# Mutating a nanobody against an Immunity 53 family protein

The target is an Immunity 53 family protein from Terriglobia.

Target sequence: MPPIEFLQSWYLAQCDGEWEHALGVTIETLDNPGWMVTIDLAGTPLEDHPMPPVRRELSPNDWLVCGVDHNRFRGQGDGQKLGEIIDIFQKWAAAKPGSRRSPR

Starting nanobody, numbered sequentially along the chain: QVKLQESGGGLVQPGESLTLSCAVSVRIDSIYDIGWYRQAPGKQREMVASILSSGTKYYLDSVKGRFTVSRDNTKNTVKLQMNSLKPEDTAIYYCNALKFERGMWRVYWGQGTQVTVSS

A model of the two together, with the target as the first chain:
């Protein structure tokens, strides 16, 4: 599934009349330049689920760091990394039991 | 800023053990991930083991069952117990910390400690 379509579907799956009123997804630009993607995990199946950190810092124009901070997924990267940040979230979310079951 | 100081490297024979230690200048429970990376000559740096603030641990497949990472909050250190060492484990071992602060992930590296397993 394309990363943006996955994020849309994942977001809608969290909407229960309560979660989306206080929590959600934020995508913003950084002054580096770059992207920061923040996804609230509280009240979702990913709450308290550990994520292996992802870190690649190859050059000032090629960098990506993703992890979880206080039940928020936070992904940052250079201007070309928005899709990859969301793809990292998708792969991590798909590995969690009870969020979505993939055929083997 | 987070400062990291590795110790415990050395020269050992195959099958022997070493314990690496990483002293951390801030409380380690304030750091999301502290881990060990290694770099052998002519190779890219690779993650060996990491431990999250939650206590969750991750390992490189080739070291699973031989290496153990742990946190000691009392001594403010992270340790890597390396058992059953092989010549392939020869590398410079680096401590690394990943901390979210001031709106971004910040990455900190130690200076490294040499581990040599004679063949």

All structures and binding effects described here are computed predictions, not laboratory measurements.

## Step 1: L52N

L52N, in the binder's CDR2, is inferior by the score to the starting design, which remains the baseline. Leu52 rests against Pro53 in a target loop, whereas Asn52 finds no lasting partner. Binder Thr56, Tyr58 and Leu98 also lose contacts with that loop, although Trp105 gains one with target Cys66. A small polar amide is probably a poor match for this nonpolar surface.

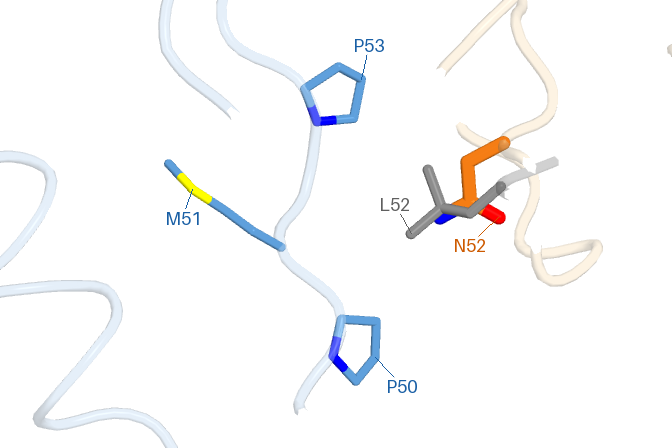
L52N near target Pro50, Met51 and Pro53, with the old side chain in gray, the new one in orange and target residues in blue. The close-ups each come from a single predicted structure, whose polar contacts are dashed; the text counts only contacts that most of the models share.

## Step 2: Y32N

The CDR1 mutation Y32N is superior by the score and becomes the baseline. Tyr32 lies against target Val68 and hydrogen-bonds to the backbone of Met51 and Val68. Asn32 gives up all of this for a hydrogen bond to target Asp69. An amide is a good donor for a carboxylate, and that pairing may suit this position better than the bulky ring does.

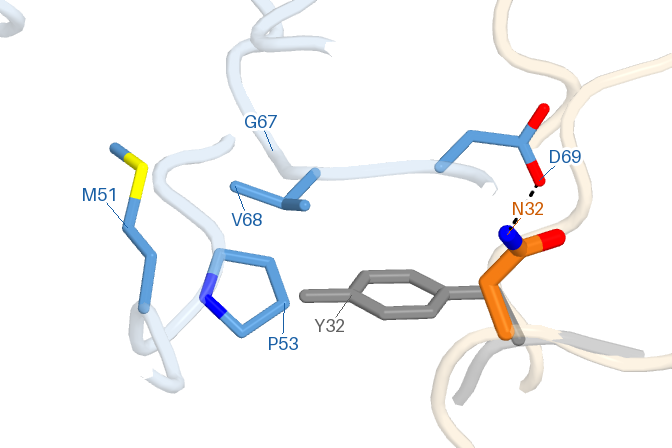
Y32N beside target Met51, Val68 and Asp69.

## Step 3: T56L

By the score, T56L in CDR2 is about level with the baseline, so Thr56 stays. Threonine and leucine both touch target Pro50, and the larger side chain reaches nothing new, while binder Tyr58 loses its contact with Met51. Extra hydrophobic bulk seems to add little here.

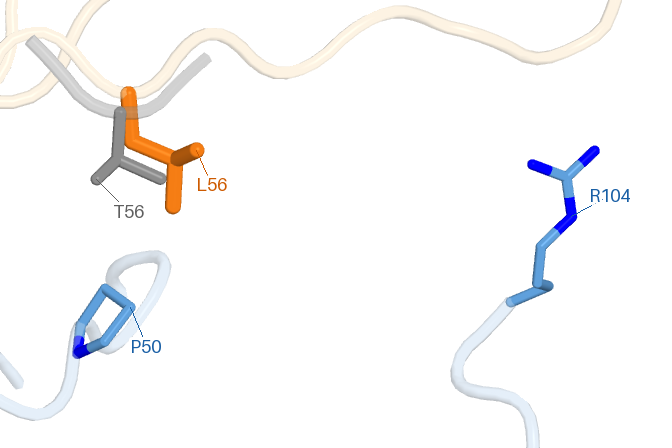
T56L with target Pro50 and Arg104.

## Step 4: Y58W

Y58W, also in CDR2, leaves the score essentially unchanged and is not kept. Tyr58 lies on target Met51 and Pro52, and the broader indole of Trp58 extends to Pro50 as well. Aromatic rings generally sit well against prolines, but the added coverage brings no predicted benefit.

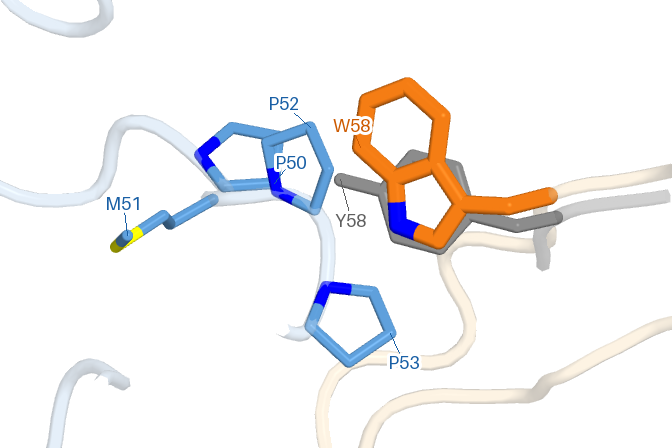
Y58W alongside the target loop from Pro50 to Pro53.

## Step 5: Y58E

Placing a charge at the same position, with Y58E, gives a score comparable to the baseline's, and Tyr58 is retained. Glu58 touches target Pro52 but not Met51. Binder Thr56 also parts from target Pro50, and binder Val107 from Glu57. The contacts do not explain why these losses are tolerated, but this baseline evidently does not depend on a ring at position 58.

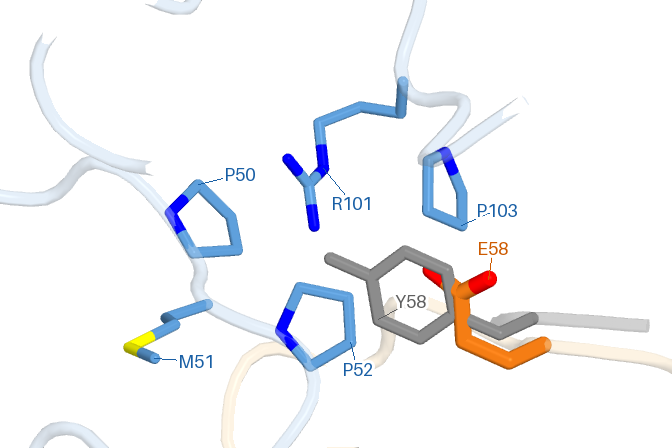
Y58E with target Pro50, Met51, Pro52, Arg101 and Pro103.

## Step 6: L52F

L52F proves inferior by the score and is dropped. In the current baseline, Leu52 contacts target Pro50 and Pro53. Phe52 keeps Pro53 but trades Pro50 for Met51, which binder Tyr58 no longer reaches. Since asparagine also does worse, the position appears to prefer a nonpolar side chain of moderate size.

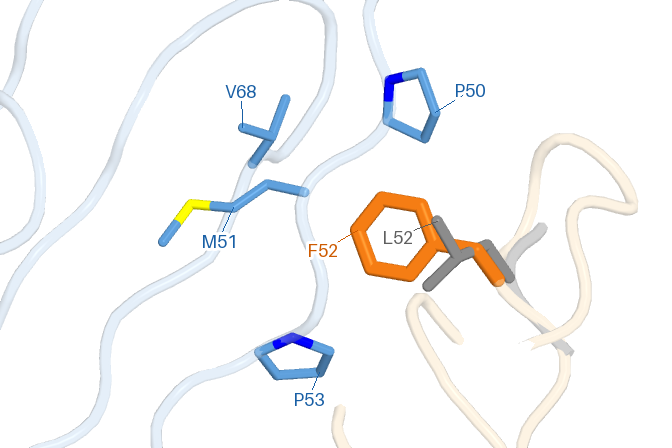
L52F among target Pro50, Met51, Pro53 and Val68.

## Step 7: F100R

In CDR3, F100R yields a design that is inferior by the score, so Phe100 remains. The phenyl ring lies against target Met36, Asp69 and Arg74. Arg100 loses Met36 and forms a salt bridge with Asp69, but this brings its positive charge close to Arg74. Elsewhere the changes are mixed: among them, the backbone of binder Gly103 gains a hydrogen bond to Arg74, while Leu52 and Leu98 leave target Pro53. Repulsion and lost packing plausibly outweigh the new bonds, a risk whenever a target's acidic residue has a basic neighbor.

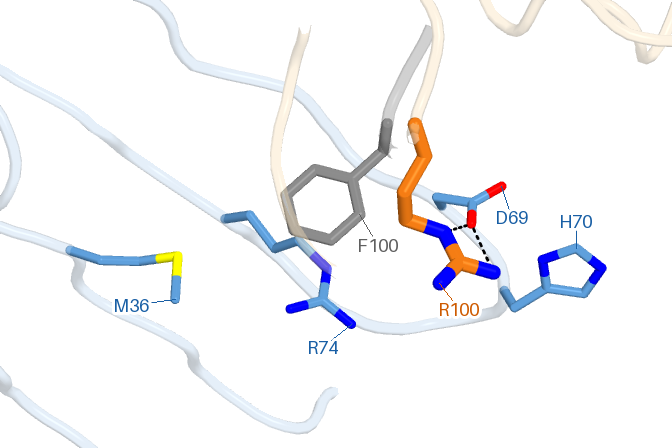
F100R facing target Met36, Asp69, His70 and Arg74.

## Step 8: W105Q

The CDR3 mutation W105Q is far inferior by the score and is discarded. Trp105 spreads across the target's strands, touching Val65, Gly67, Val68, Arg74 and Gln76. It also hydrogen-bonds to the Arg74 backbone, while its own backbone bonds to Gln76. With Gln105, the binder cannot be placed reliably on the target. Glycine has no side chain, so Gly67 probably leaves a flat hollow that an indole can cover and a slender polar chain cannot.

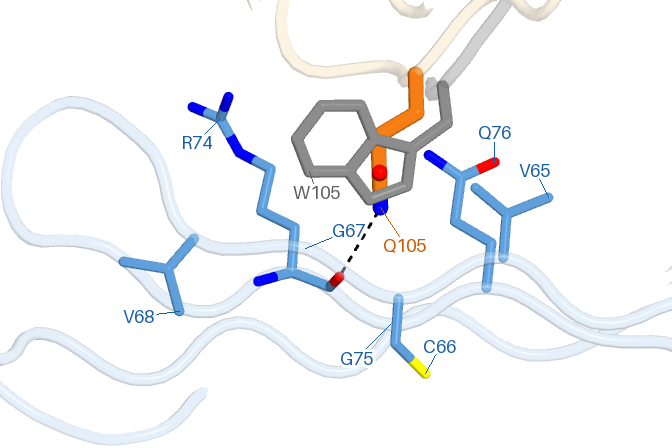
W105Q with target Val65 to Val68 and Arg74 to Gln76.

## Step 9: D33Y

With D33Y in CDR1, the design is superior by the score, and the baseline becomes Y32N+D33Y. Asp33 touches target Pro53 and forms a salt bridge with Arg55. Tyr33 instead nestles against Pro52, Pro53 and Gly67 and hydrogen-bonds to the backbone of Met51 and Val68, the same residues Tyr32 bonds to in the starting design.

The surroundings adjust too. Binder Met47 and Ser50 meet target Pro53 as Leu52 leaves it, Tyr58 bonds to the Pro50 backbone, and framework Tyr37 loses its hold on Arg55. A ring that links the target's loop and strand seems to be worth more than the polar contacts with Arg55.

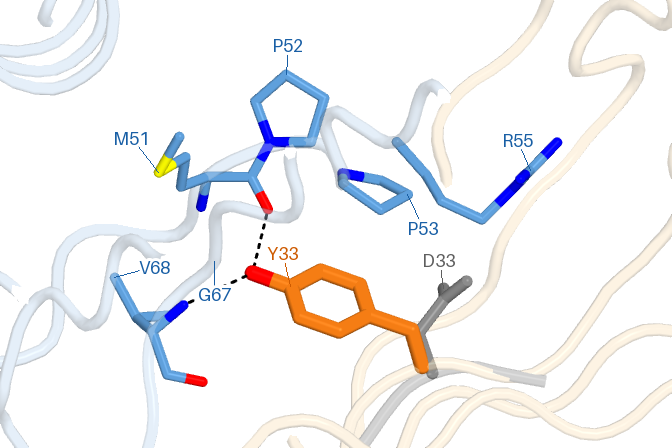
D33Y amid target Met51, Pro52, Pro53, Arg55, Gly67 and Val68.

## Step 10: W105M

Against the new baseline, W105M is inferior by the score, and by a wide margin, so Trp105 stays. Tryptophan covers both target strands and bonds to the Arg74 backbone, whereas the methionine variant has no dependable modelled position from which to read contacts. Hydrophobicity alone appears insufficient, perhaps because methionine has neither a flat face nor a ring NH to donate.

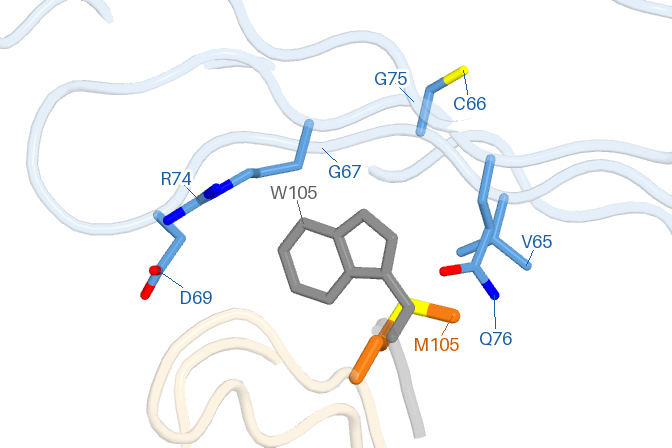
W105M, overlaid on the earlier design's pose, with target Val65, Gly67, Asp69, Arg74 and Gln76.

## Step 11: Y33T

Y33T comes out inferior by the score and is not adopted. Of the tyrosine's target partners, Thr33 retains only Pro53, and the backbone hydrogen bonds to Met51 and Val68 disappear. The contacts that binder Met47, Ser50 and Tyr58 gain in step 9 go too, though Asn96 now bonds to target Arg55 and Leu98 touches Pro53. Threonine also carries a hydroxyl, but is presumably too short to deliver it to the same place.

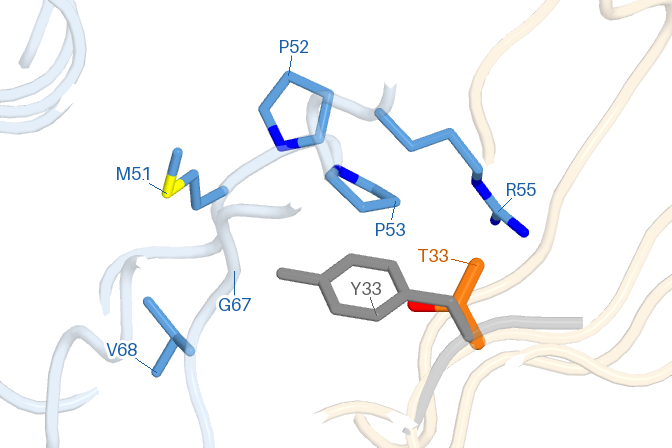
Y33T near target Met51, Pro52, Pro53, Arg55 and Val68.

## Step 12: F100I

F100I roughly ties with the baseline by the score, and Phe100 is kept. Ile100 preserves the contacts with target Asp69 and Arg74 but lets go of Met36, which binder Met104 picks up. An aromatic ring seems dispensable here when the replacement is nonpolar.

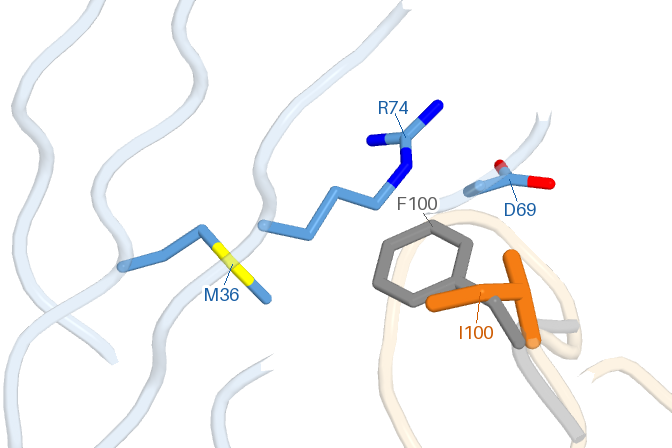
F100I beside target Met36, Asp69 and Arg74.

## Step 13: W105Q

Repeated with Tyr33 present, W105Q is again far inferior by the score and is set aside. The tryptophan's packing and hydrogen bonds along the target strands give way to a complex too uncertain to interpret. The improvement in CDR1 apparently cannot make up for the missing indole.

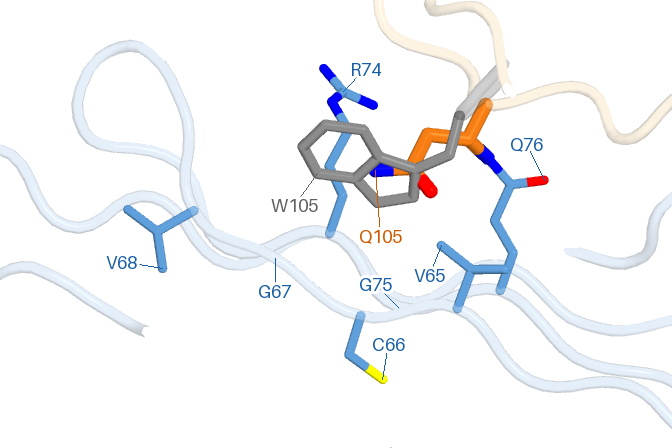
W105Q with target Val65, Gly67, Val68, Arg74 and Gln76.

## Step 14: F100M

The score hardly distinguishes F100M from the baseline, which stays as it is. Like isoleucine, Met100 touches target Asp69 and Arg74 but not Met36, and the backbone of binder Gly103 adds a hydrogen bond to Arg74. Since both nonpolar replacements give up that Met36 contact at no evident cost, charge becomes the likelier explanation for the arginine result in step 7.

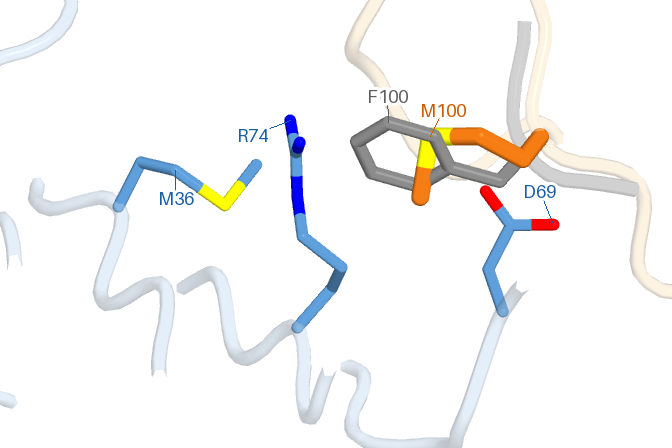
F100M next to target Met36, Asp69 and Arg74.

## Step 15: Y58F

Y58F is superior by the score and is carried forward, making the baseline Y32N+D33Y+Y58F. Going into this step, Tyr58 lies along target Pro50, Met51 and Pro52 and hydrogen-bonds to the backbone of Pro50 and Met51. Phe58 keeps the packing without the bonds, so the contacts alone do not account for the gain. One possibility is that those bonds fail to repay the cost of stripping water from the hydroxyl.

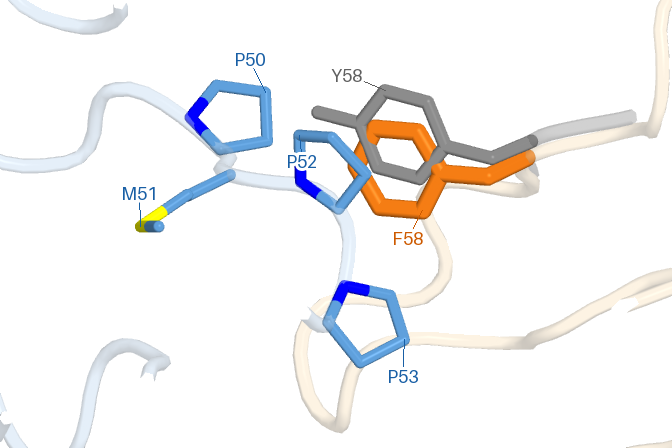
Y58F along target Pro50, Met51, Pro52 and Pro53.

## Step 16: W105L

By the score, W105L is greatly inferior, and the baseline keeps Trp105. Where tryptophan spans the target surface formed by Val65, Gly67, Val68, Arg74 and Gln76, the leucine variant settles into no trustworthy arrangement. Leucine is probably too small for this patch, and its side chain cannot bond to the Arg74 backbone.

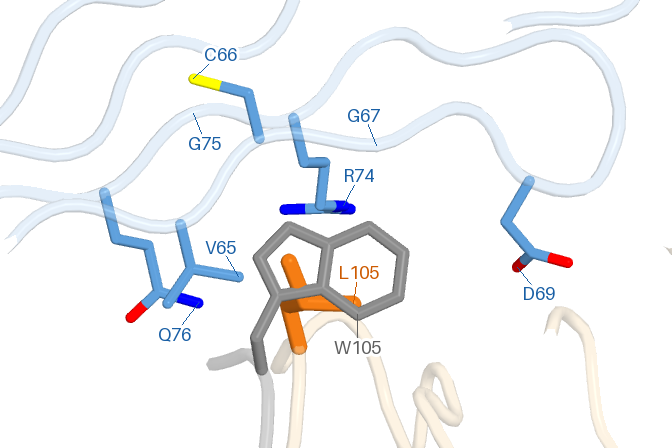
W105L with target Val65, Gly67, Asp69, Arg74 and Gln76.

## Step 17: F58L

Replacing the ring through F58L makes the design inferior by the score, so Phe58 stays. Leu58 reaches only target Pro52, losing Pro50 and Met51. Binder Tyr33 also separates from target Pro52, Leu52 from Val68, and Met104 from Leu30. The ring may help seat its neighbors in this baseline. Glutamate makes similarly sparse contact without penalty in step 5, so any such role seems to depend on the surrounding design and on which ring is replaced.

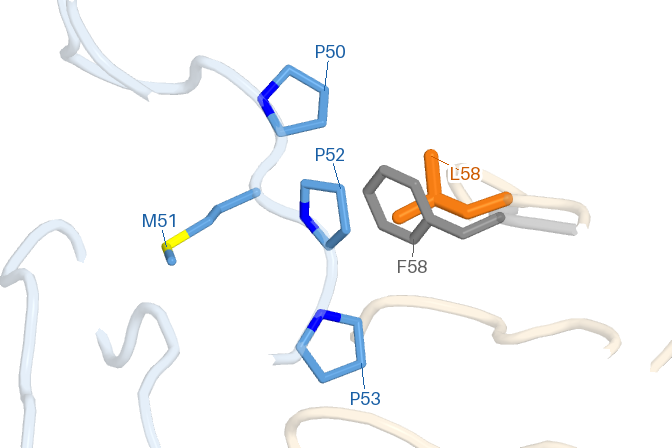
F58L beside the target loop from Pro50 to Pro53.

## Step 18: Y33T

Tried alongside Phe58, Y33T is once more inferior by the score and is not kept. Thr33 touches only target Pro53, giving up Pro52, Gly67 and the backbone bonds to Met51 and Val68. Binder Met47 loses Pro53, and Leu52 loses Val68. The same result in two baselines supports the idea that tyrosine's reach matters.

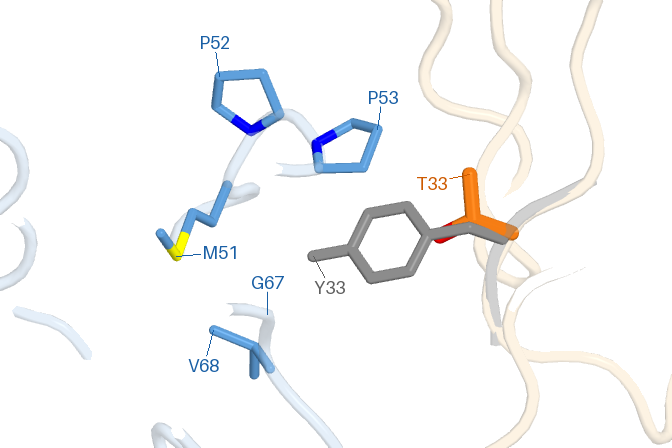
Y33T with target Met51, Pro52, Pro53, Gly67 and Val68.

## Step 19: W105I

W105I is far inferior by the score, leaving the baseline unchanged. This time the modelled contacts can be read. Ile105 still touches target Val65, Arg74 and Gln76, and its backbone still bonds to Gln76. Missing are the packing against Gly67 and Val68 and the hydrogen bond to the Arg74 backbone, which suggests that these are the indole's particular contribution. Binder Phe100 shifts from target Met36 to Gly67 and Val68, and framework Gln44 meets target Leu58, but neither rescues the design.

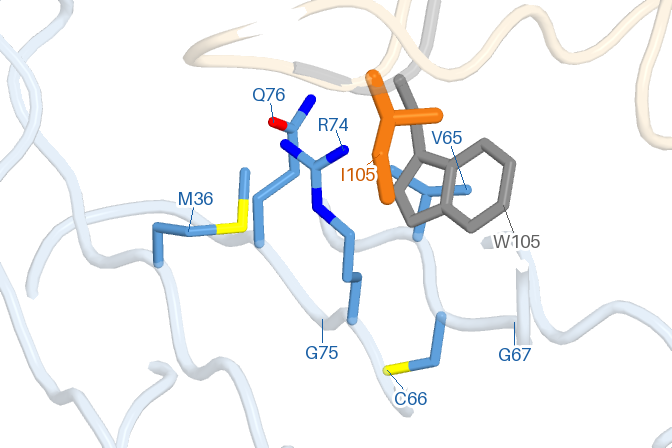
W105I among target Met36, Val65, Gly67, Arg74 and Gln76.

## The resulting design: Y32N+D33Y+Y58F

The best design overall carries Y32N+D33Y+Y58F. It is far superior to the starting nanobody by the score, and its interface is predicted with confidence.

Final sequence: QVKLQESGGGLVQPGESLTLSCAVSVRIDSINYIGWYRQAPGKQREMVASILSSGTKFYLDSVKGRFTVSRDNTKNTVKLQMNSLKPEDTAIYYCNALKFERGMWRVYWGQGTQVTVSS

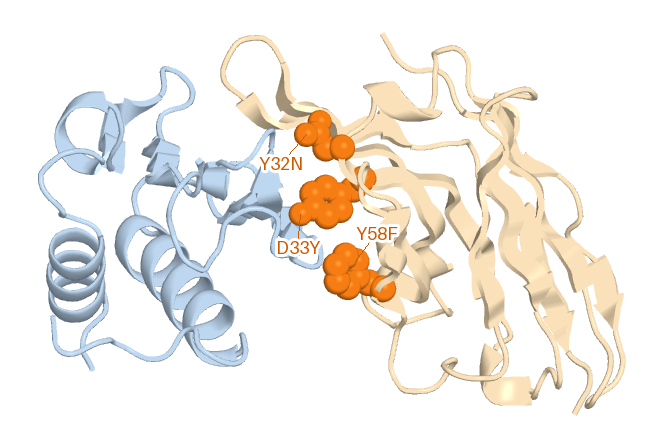
The whole final complex, with the target in pale blue, the binder in pale orange and the side chains of Y32N+D33Y+Y58F as orange spheres.

## What this target wants from a binder

Above all, the predictions favor tryptophan at binder position 105, lying across the target strands around Gly67 and bonding to the Arg74 backbone. Glutamine, methionine, leucine and isoleucine all sharply reduce predicted binding. In CDR1, they favor tyrosine at 33, long enough to rest on target Pro52 and Pro53 while bonding to the backbone of Met51 and Val68, and asparagine at 32 as a partner for target Asp69.

Along the target's proline-rich loop, the modelled preference is for well-fitted nonpolar side chains: leucine at binder position 52 and, with Tyr33 present, phenylalanine at 58. Position 56 gains nothing from leucine, and position 100 accepts phenylalanine, isoleucine or methionine about equally.

The predictions argue against replacing Trp105, shortening Tyr33, reducing Phe58 to leucine, or making position 52 polar or bulkier. They also disfavor arginine at 100, where a salt bridge to target Asp69 comes with a like charge next to Arg74.